# Recognition of a bacterial YbjN domain by a nanobody

The site on this bacterial YbjN domain-containing protein posed a problem of mixed chemistry. Its strands presented nonpolar side chains, which favor burial, among hydroxyl and charged groups, which are costly to take out of water unless given a partner. A binder had to accommodate both at once.

Target sequence: MRTKEDVEQYLIDLDTDYEVVDEGLYRLIDDVQDVEDIFVHVTGPLVIFSVRLMKVPTHNIEAFYRKLLELNATALVAGAYGIDGNDVMITDTLQLENLDYNEFLASIESLAMAINEHYPMLKKMTAQ

Starting nanobody: EVQLVESGGGLVQAGGSLRLSCVASGITLSTFVTAWYRQPPGNERDWVATILLEETYYADSVKGRFTVSRDNAKNTLYLQMNSLEPEDTATYYCWDNRDVIWGQGTLVTVSS

The two are predicted to dock like this:
């Protein structure tokens, strides 16, 4: 059975800078300007990986949402795009008790890939 | 200004009930994840309950006695606490995925 302390060990093994923002909430320090950092949040039985990628655009919203759904279907190894209020999020939610390092790493790598490969194209869609 | 304001705490006898409220202002409560935590006197903050989308999760010590809920129209998170025990004495805090700030909390004291 895995615990919050196991997740902290995974962060150490990842060998990247991170900040403890609060009990069970970790910010992965990445120097990607314009995009917020990736967060790992251990809350009860859950480990939630998330990033707030950008704001929802004010026009062409239907085409934008369709693109997010297409990316969900074809272009994410783990996690999914979603909307939280006016924010575009990528999230992956895993069960803490069975979380191994390989699954932990896969979620982080999926979010990092989306930031690097999807964000520039999505940003251009909002530049109208 | 963004803030979370907890209320509804107080002194209650063991076996009693309280309903806590957390009102968000300056920001809309996350529709993704929100949670309640508590800090017993002289101890670290402990997790109590989480809402993830429409799923609810509870610490073993409160399962069956506490119910978390959310009213998005009122921008408010609730914690219904029944069958209170002295071990539930703590300052209760709400947390929201969009912010990393805590309010002052609301003190719940359960007497035997």
């Amino acid at each position: 059975m895995r615990t919050k302390e196991d997740v902290e060990q995974y962060l150490i093994d990842l060998d990247t800078d991170y900040e403890v923002v609060d009990e069970g909430l970790y910010r992965l320090i990445d120097d990607v300007q314009d995009v917020e950092d990736i967060f790992v949040h251990v809350t009860g039985p859950l480990v939630i990986f998330s990033v707030r990628l950008m704001k929802v655009p004010t026009h062409n919203i239907e085409a934008f949402y369709r693109k997010l759904l297409e990316l969900n279907a074809t272009a994410l190894v783990a996690g999914a795009y979603g909307i939280d209020g006016n924010d575009v999020m990528i999230t992956d939610t895993l069960q803490l008790e069975n979380l191994d390092y390989n699954e932990f790493l896969a979620s982080i790598e999926s979010l990092a890939m989306a930031i690097n490969e999807h964000y520039p194209m999505l940003k251009k869609m909002t530049a109208q | 200004e963004v803030q979370l304001v907890e209320s509804g705490g107080g002194l209650v006898q063991a076996g009693g009930s309280l309903r806590l409220s957390c009102v968000a202002s300056g920001i809309t409560l996350s529709t993704f994840v929100t949670a309640w935590y508590r800090q017993p006197p002289g101890n670290e903050r402990d997790w109590v309950a989480t809402i993830l989308l429409e799923e609810t999760y509870y610490a073993d010590s409160v399962k069956g006695r506490f119910t978390v809920s959310r009213d998005n129209a009122k921008n408010t998170l609730y914690l219904q606490m029944n069958s209170l025990e002295p071990e539930d004495t703590a300052t209760y805090y709400c947390w929201d995925n969009r912010d990393v700030i805590w309010g002052q909390g609301t003190l719940v004291t359960v007497s035997s």

All structures and binding outcomes here were predicted by computer, and none was measured. Residues are numbered sequentially along each chain, without an antibody numbering scheme. Each round made two mutations in the binder and compared the result with the incumbent, the best design up to that point.

In the starting model, the binder's CDR1 loop lay against target Asp84 and Ile48, CDR2 covered target Pro45 and Leu46, and CDR3 stretched from target Val21 to Asp87.

1. Phe32→Lys in CDR1 with Thr50→Tyr in CDR2 gave a variant predicted to bind far worse. Phe32 had rested on target Ile48, Asp84 and Thr91, while Thr50 had hydrogen-bonded to target Thr43. The variant could not be placed reliably, so its contacts were unknown. A charge in place of a packed ring and a bulky group in place of a small hydroxyl were both plausible liabilities. The starting design remained the incumbent.

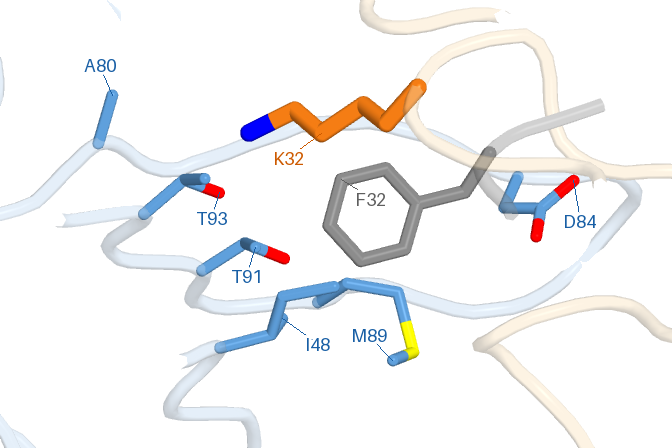
Phe32→Lys near target Ile48, Asp84 and Thr91, with the old side chain gray, the new one orange and target residues blue. The close-ups each come from a single predicted structure, whose polar contacts are dashed; the text goes by what most predictions agree on, which may be fewer bonds.

2. As a variant of the incumbent, Leu52→Ser with Tyr57→Val, both in CDR2, was predicted to be a stronger binder. Leu52 had packed against target Leu46 and Thr93, whereas serine only grazed Leu46 and Ile48. Valine kept tyrosine's hold on target Pro45 and Leu46. Elsewhere, binder Phe32, Thr50 and Val100 gained packing on target Ser50, Thr43 and Asp22, respectively. A less bulky CDR2 may have let the other loops settle closer. Both mutations were carried forward.

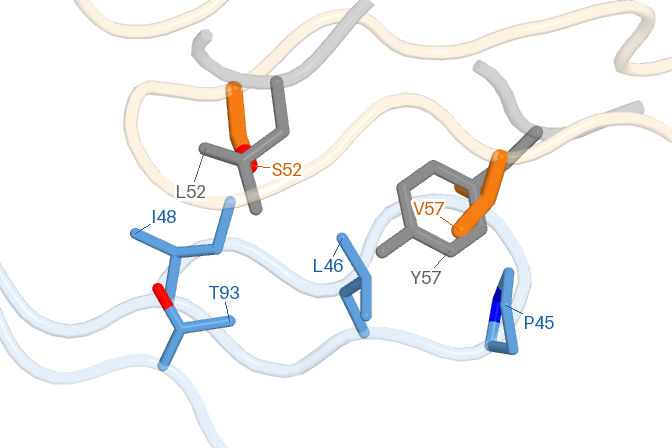
Leu52→Ser and Tyr57→Val beside target Pro45, Leu46, Ile48 and Thr93.

3. Glu54→Leu with Val57→Lys, again in CDR2, was computed to reduce affinity greatly. Glu54 had hydrogen-bonded to target Thr93, which a leucine side chain cannot do, and lysine brought a charge to the position covering nonpolar target Pro45 and Leu46. Either could have mattered, but no dependable complex emerged to distinguish them. The incumbent stood.

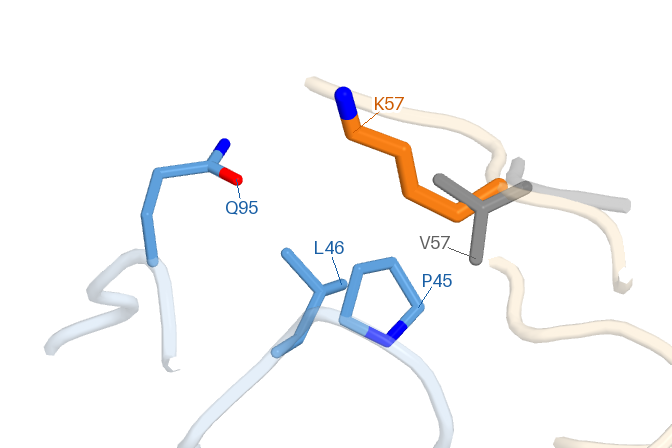
Val57→Lys near target Pro45, Leu46 and Gln95.

4. The variant with Phe32→Lys and, in CDR3, Arg98→Gly was expected to bind far worse. Phe32 had covered target Ile48, Ser50, Asp84, Met89 and Thr91. Arg98 had formed a salt bridge with target Asp87, despite lying near the positive target residues Arg52 and Lys55. The binding geometry was left unresolved, but losing both a ring and an ion pair probably outweighed any relief of repulsion. Neither mutation was kept.

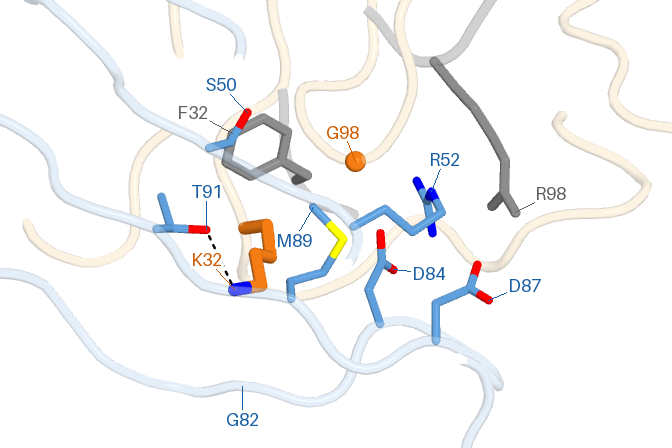
Phe32→Lys and Arg98→Gly near target Arg52, Asp84, Asp87, Met89 and Thr91.

5. For Ser52→Asp in CDR2 with Val100→Leu in CDR3, predicted binding was sharply down. Ser52 had sat at the edge of target Leu46 and Ile48, which offer a carboxylate no partner. Val100 had packed on target Val21, Asp22 and Leu25, where leucine's extra length may have fitted poorly. Without a trustworthy model of the complex, these remained conjectures, and the pair was discarded.

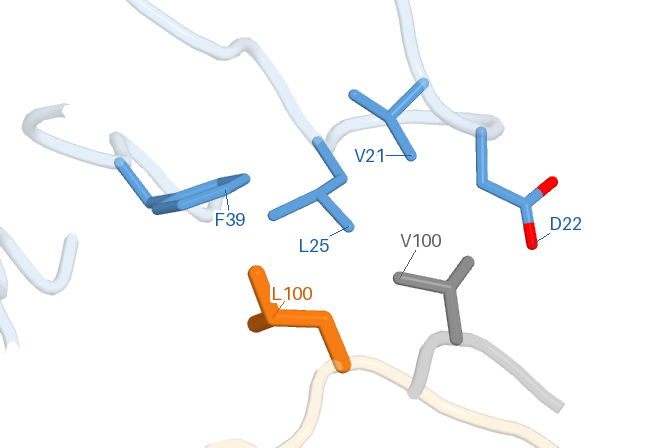
Val100→Leu near target Val21, Asp22, Leu25 and Phe39.

6. After Val57→Tyr and Val100→Arg, the binder showed a predicted gain in affinity over the incumbent. The restored tyrosine covered target Pro45 and Leu46, as valine had. Arg100 left valine's patch around target Val21 and Leu25 to form a salt bridge with target Glu36, pack on Phe39, and hydrogen-bond to the side chain and backbone of Ser50. Arginine suits such surroundings because its long stem can pack while its charged tip donates hydrogen bonds.

The binder also shifted. Its Asn97 gained a hydrogen bond to target His41, and its Arg98 gained packing and a hydrogen bond at target Asp84. Phe32 lost its packing on target Ser50 and Met89, as did Thr50 on target Thr43. The new contacts pointed to Arg100 as the likelier contributor, though it was not tested alone. Both mutations entered the incumbent.

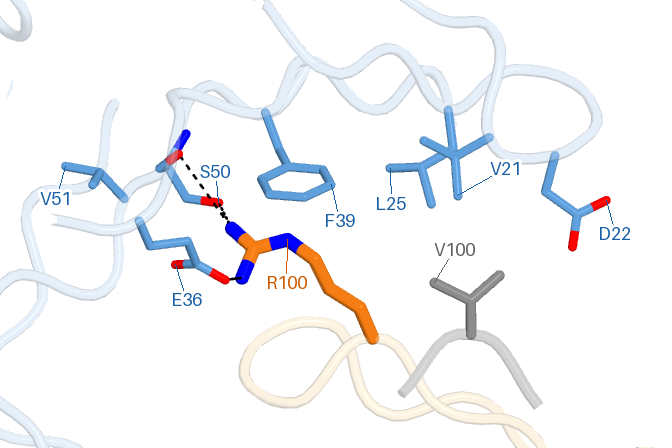
Val100→Arg among target Val21, Leu25, Glu36, Phe39 and Ser50.

7. With Tyr57→Thr and Asn97→Ile, in CDR2 and CDR3, the variant was predicted to bind far worse. Threonine retained target Pro45 but no longer reached Leu46. Isoleucine exchanged the hydrogen bond to target His41 for packing on Ile48. Binder Phe32 gained contact with target Ile83 and Met89, and Glu55 hydrogen-bonded to target Gln95, but these additions evidently did not compensate. The incumbent was retained.

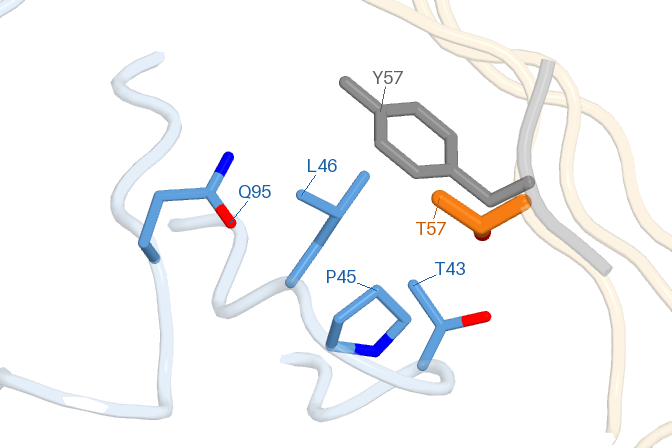
Tyr57→Thr near target Thr43, Pro45, Leu46 and Gln95.

8. Relative to the incumbent, Thr31→Ile in CDR1 with Asn97→Arg was computed to be a much weaker binder. Thr31 had bonded to target Asp84 through both backbone and side chain, and isoleucine lacks the necessary hydroxyl. Arginine may have been too long for the position from which Asn97 met target His41. No credible arrangement of the two proteins was found, and both mutations were dropped.

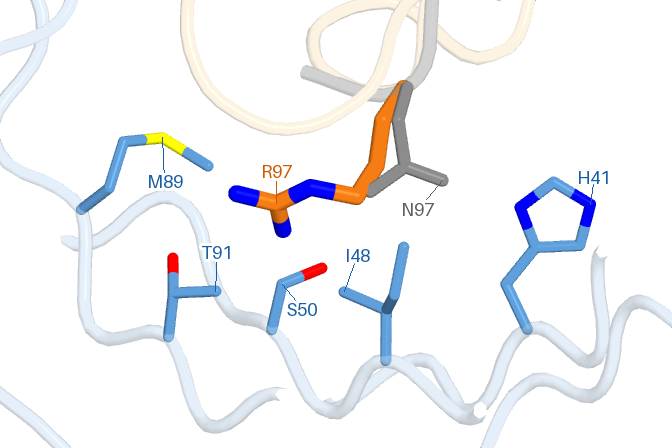
Asn97→Arg, with the variant laid onto the earlier design's pose, near target His41, Ile48 and Ser50.

9. Phe32→Val with Thr50→Leu was modelled as a strongly affinity-reducing change. In the incumbent, Phe32 lay against target Gly82 and Thr91, and Thr50 hydrogen-bonded to target Thr43. The variant's placement was uncertain. Both replacements were nonpolar, but valine lacks the ring's reach and leucine the hydroxyl, which suggested that hydrophobicity alone was insufficient. The incumbent was unchanged.

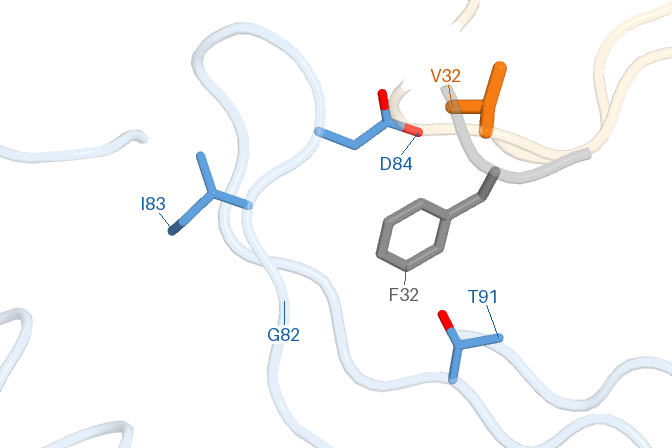
Phe32→Val, with the variant superimposed on the earlier design's pose, near target Gly82, Asp84 and Thr91.

10. The Phe32→Asn and Thr50→Tyr variant would, by prediction, bind far worse. Asparagine touched target Asp84 instead of Gly82 and Thr91. Tyrosine packed on target Leu46 and Ile48 but gave up the hydrogen bond to Thr43. Target His41 also changed partners, from binder Asn97 to framework Tyr37. The new packing apparently could not repay the lost ring and rearranged hydrogen bonds, and the pair was set aside.

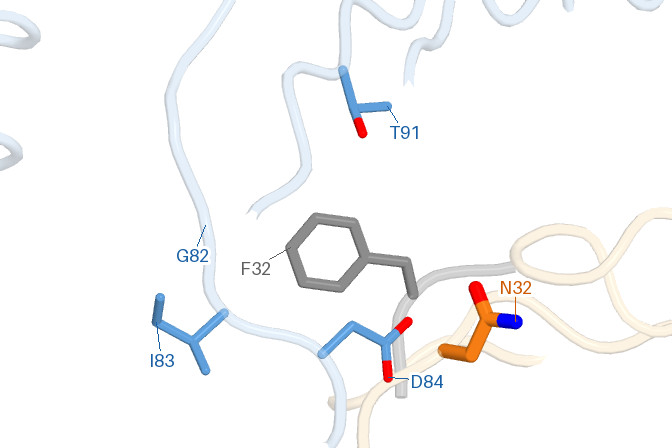
Phe32→Asn beside target Gly82, Ile83, Asp84 and Thr91.

11. The prediction for Thr31→Lys with Phe32→Met, neighbors in CDR1, was a steep fall in binding. Lysine could in principle pair with target Asp84, and methionine could pack on target Gly82 and Thr91, but the calculation settled on no convincing complex. Flexible chains may have been poor substitutes for a short hydrogen-bond donor and a rigid ring. Neither was adopted.

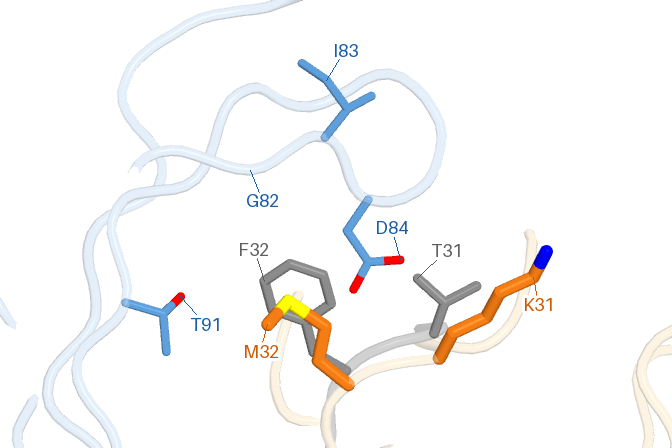
Thr31→Lys and Phe32→Met near target Gly82, Asp84 and Thr91.

12. After Arg98→Gly and Arg100→Leu in CDR3, the binder showed a large predicted loss of affinity. Arg98 had formed salt bridges with target Asp84 and Asp87 and packed on Met89, whereas glycine offered only a backbone hydrogen bond to target Arg52. Leu100 packed on target Leu25 and Phe39 but abandoned Glu36 and Ser50. Binder Thr31 also lost its side-chain bond to target Asp84, while Trp102 gained packing on target Asp22. Nonpolar contact seemed a poor exchange for charge pairing, and both arginines stayed.

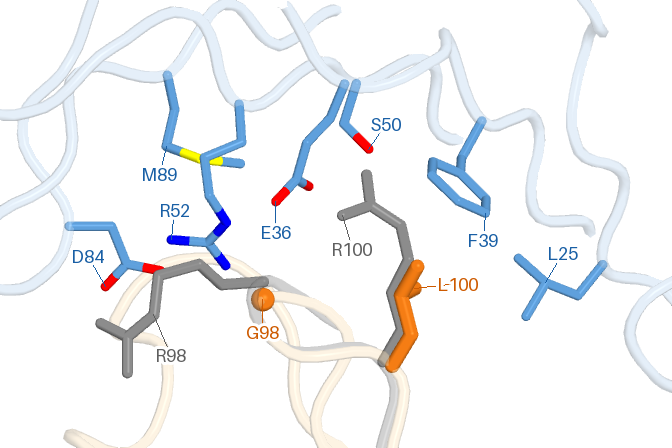
Arg98→Gly and Arg100→Leu among target Leu25, Glu36, Phe39, Ser50, Arg52 and Asp84.

13. With Val33→Ala in CDR1 and Ser52→Thr in CDR2, the variant was predicted to bind better. Val33 had packed on target Ile48, which alanine only brushed, and the neighboring Phe32 now packed there instead. Thr52, like serine, made only marginal contact with target Leu46. Trimming position 33 may have made room for the ring, although the mutations were not separated. This variant became the incumbent.

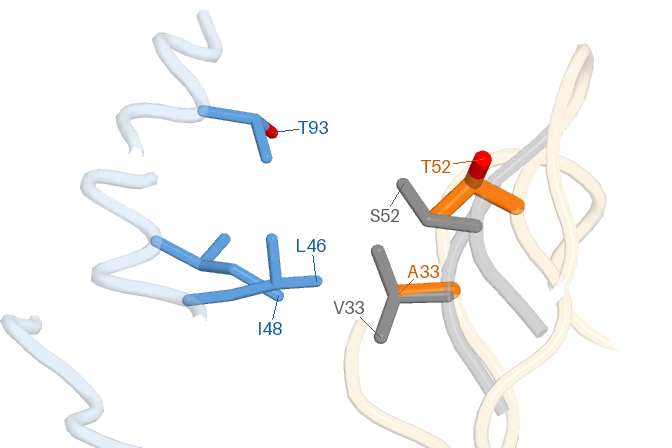
Val33→Ala and Ser52→Thr beside target Leu46, Ile48 and Thr93.

14. Set against the incumbent, Tyr57→Leu with Arg100→Val was predicted to be a much weaker binder. Leucine preserved the packing on target Pro45 and Leu46. Valine touched target Leu25 but lost arginine's contacts with Glu36, Phe39 and Ser50, and binder Asn97 lost its bond to target His41. Gains by binder Thr50 at target Thr43 and Trp102 at target Asp22 did not make up the difference. As in round 12, the loss of Arg100 was a likely cause, and the incumbent held.

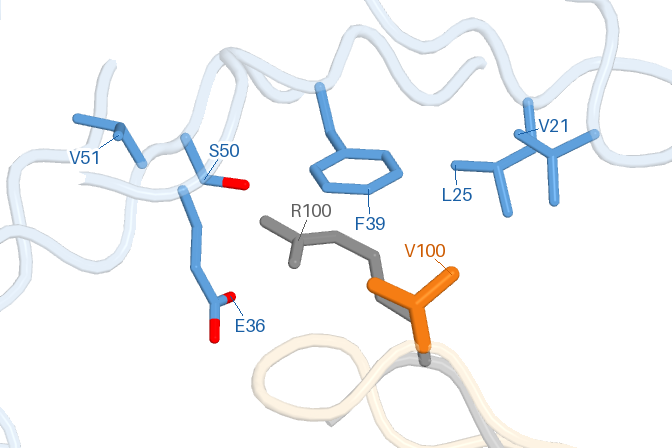
Arg100→Val among target Leu25, Glu36, Phe39 and Ser50.

15. Phe32→Arg with Thr52→Glu was computed to lower affinity greatly. Both new side chains hydrogen-bonded to target Thr93, and Glu52 packed on it and on Leu46. Arg32, however, kept only target Thr91 from the ring's packing on Ile48, Met89 and Thr91. The hydrogen bonds probably could not cover that loss and the cost of drawing charges out of water. The pair was rejected.

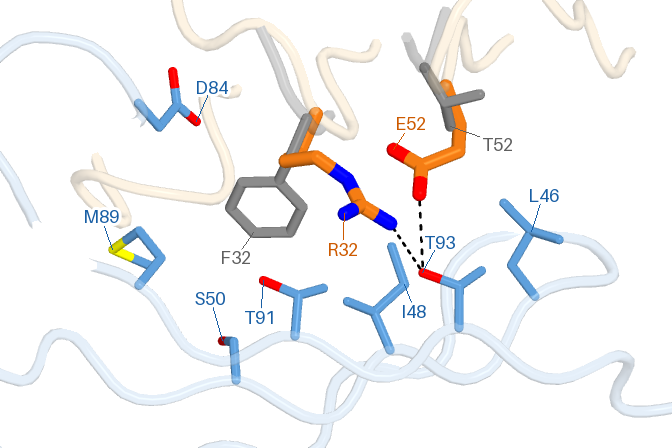
Phe32→Arg and Thr52→Glu near target Leu46, Ile48, Met89, Thr91 and Thr93.

16. The Ser30→Asp and Phe32→Tyr variant, altered only in CDR1, was expected to bind far worse. Ser30 had hydrogen-bonded to target Asp84, and aspartate confronted it with a like charge. Binder Thr31 lost its bonds to Asp84 as well. Tyr32 retained target Thr91 but not Ile48 or Met89. Repulsion may have displaced the loop, so tyrosine's own effect was unclear. Neither mutation was retained.

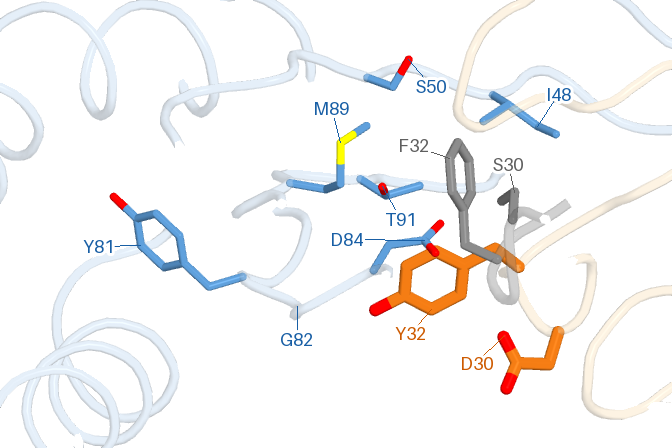
Ser30→Asp and Phe32→Tyr near target Ile48, Asp84, Met89 and Thr91.

17. For Tyr57→Arg with Asn97→Tyr, predicted binding was far down. Arginine placed a charge at the position that had covered target Pro45 and Leu46, and tyrosine put a large ring where a small amide had bonded to target His41. Both were plausible mismatches, but the complex was too uncertain to inspect. The incumbent remained.

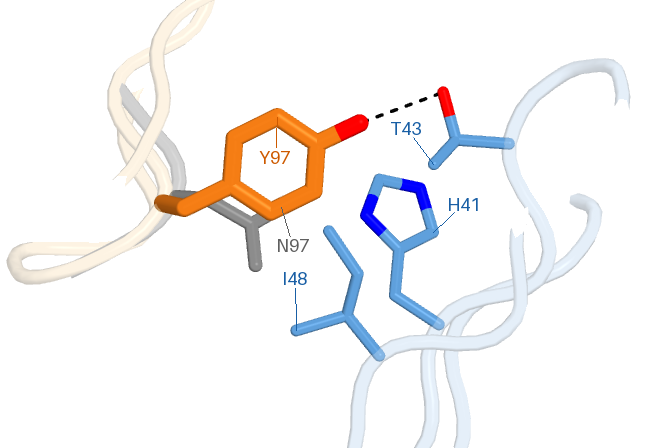
Asn97→Tyr near target His41, Thr43 and Ile48.

The best design overall was that of round 13, which had a confidently modelled interface and was predicted to bind far better than the start. It carried Val33→Ala, Leu52→Thr and Val100→Arg, with position 57 back at tyrosine.

Final nanobody: EVQLVESGGGLVQAGGSLRLSCVASGITLSTFATAWYRQPPGNERDWVATITLEETYYADSVKGRFTVSRDNAKNTLYLQMNSLEPEDTATYYCWDNRDRIWGQGTLVTVSS

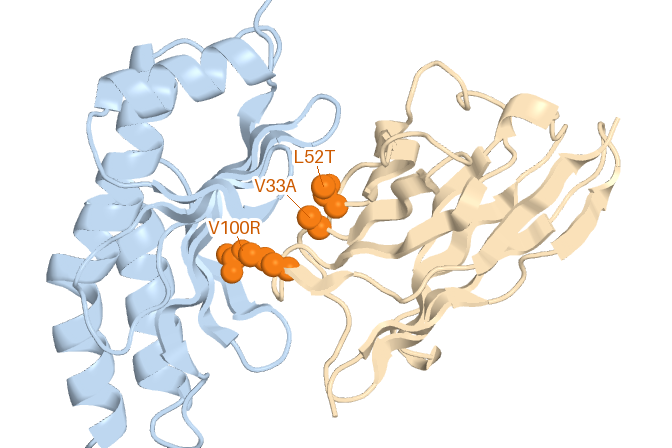
The whole final complex, with the target pale blue, the binder pale orange and side chains that differ from the start as orange spheres.

The predictions favored a nonpolar center flanked by well-matched polar groups, though paired mutations left individual contributions uncertain. At the center, they favored binder Phe32 against target Ile48, Met89 and Thr91, with small, uncharged residues at binder positions 33 and 52. Tyrosine or valine at position 57 covered target Pro45 and Leu46. Around this, they favored binder Ser30 and Thr31 bonding to target Asp84, Arg98 pairing with target Asp84 and Asp87, and Arg100 reaching target Glu36, Phe39 and Ser50. The compact, polar Asn97 suited target His41. The framework added Tyr37 at target Thr43, Trp47 at Gly44 and Pro45, and Trp102 at Asp22.

The changes to avoid, on these predictions, were replacing Phe32, enlarging binder positions 50 or 97, placing charges at positions 52 or 57, bringing an acid close to target Asp84, and removing the CDR3 arginines.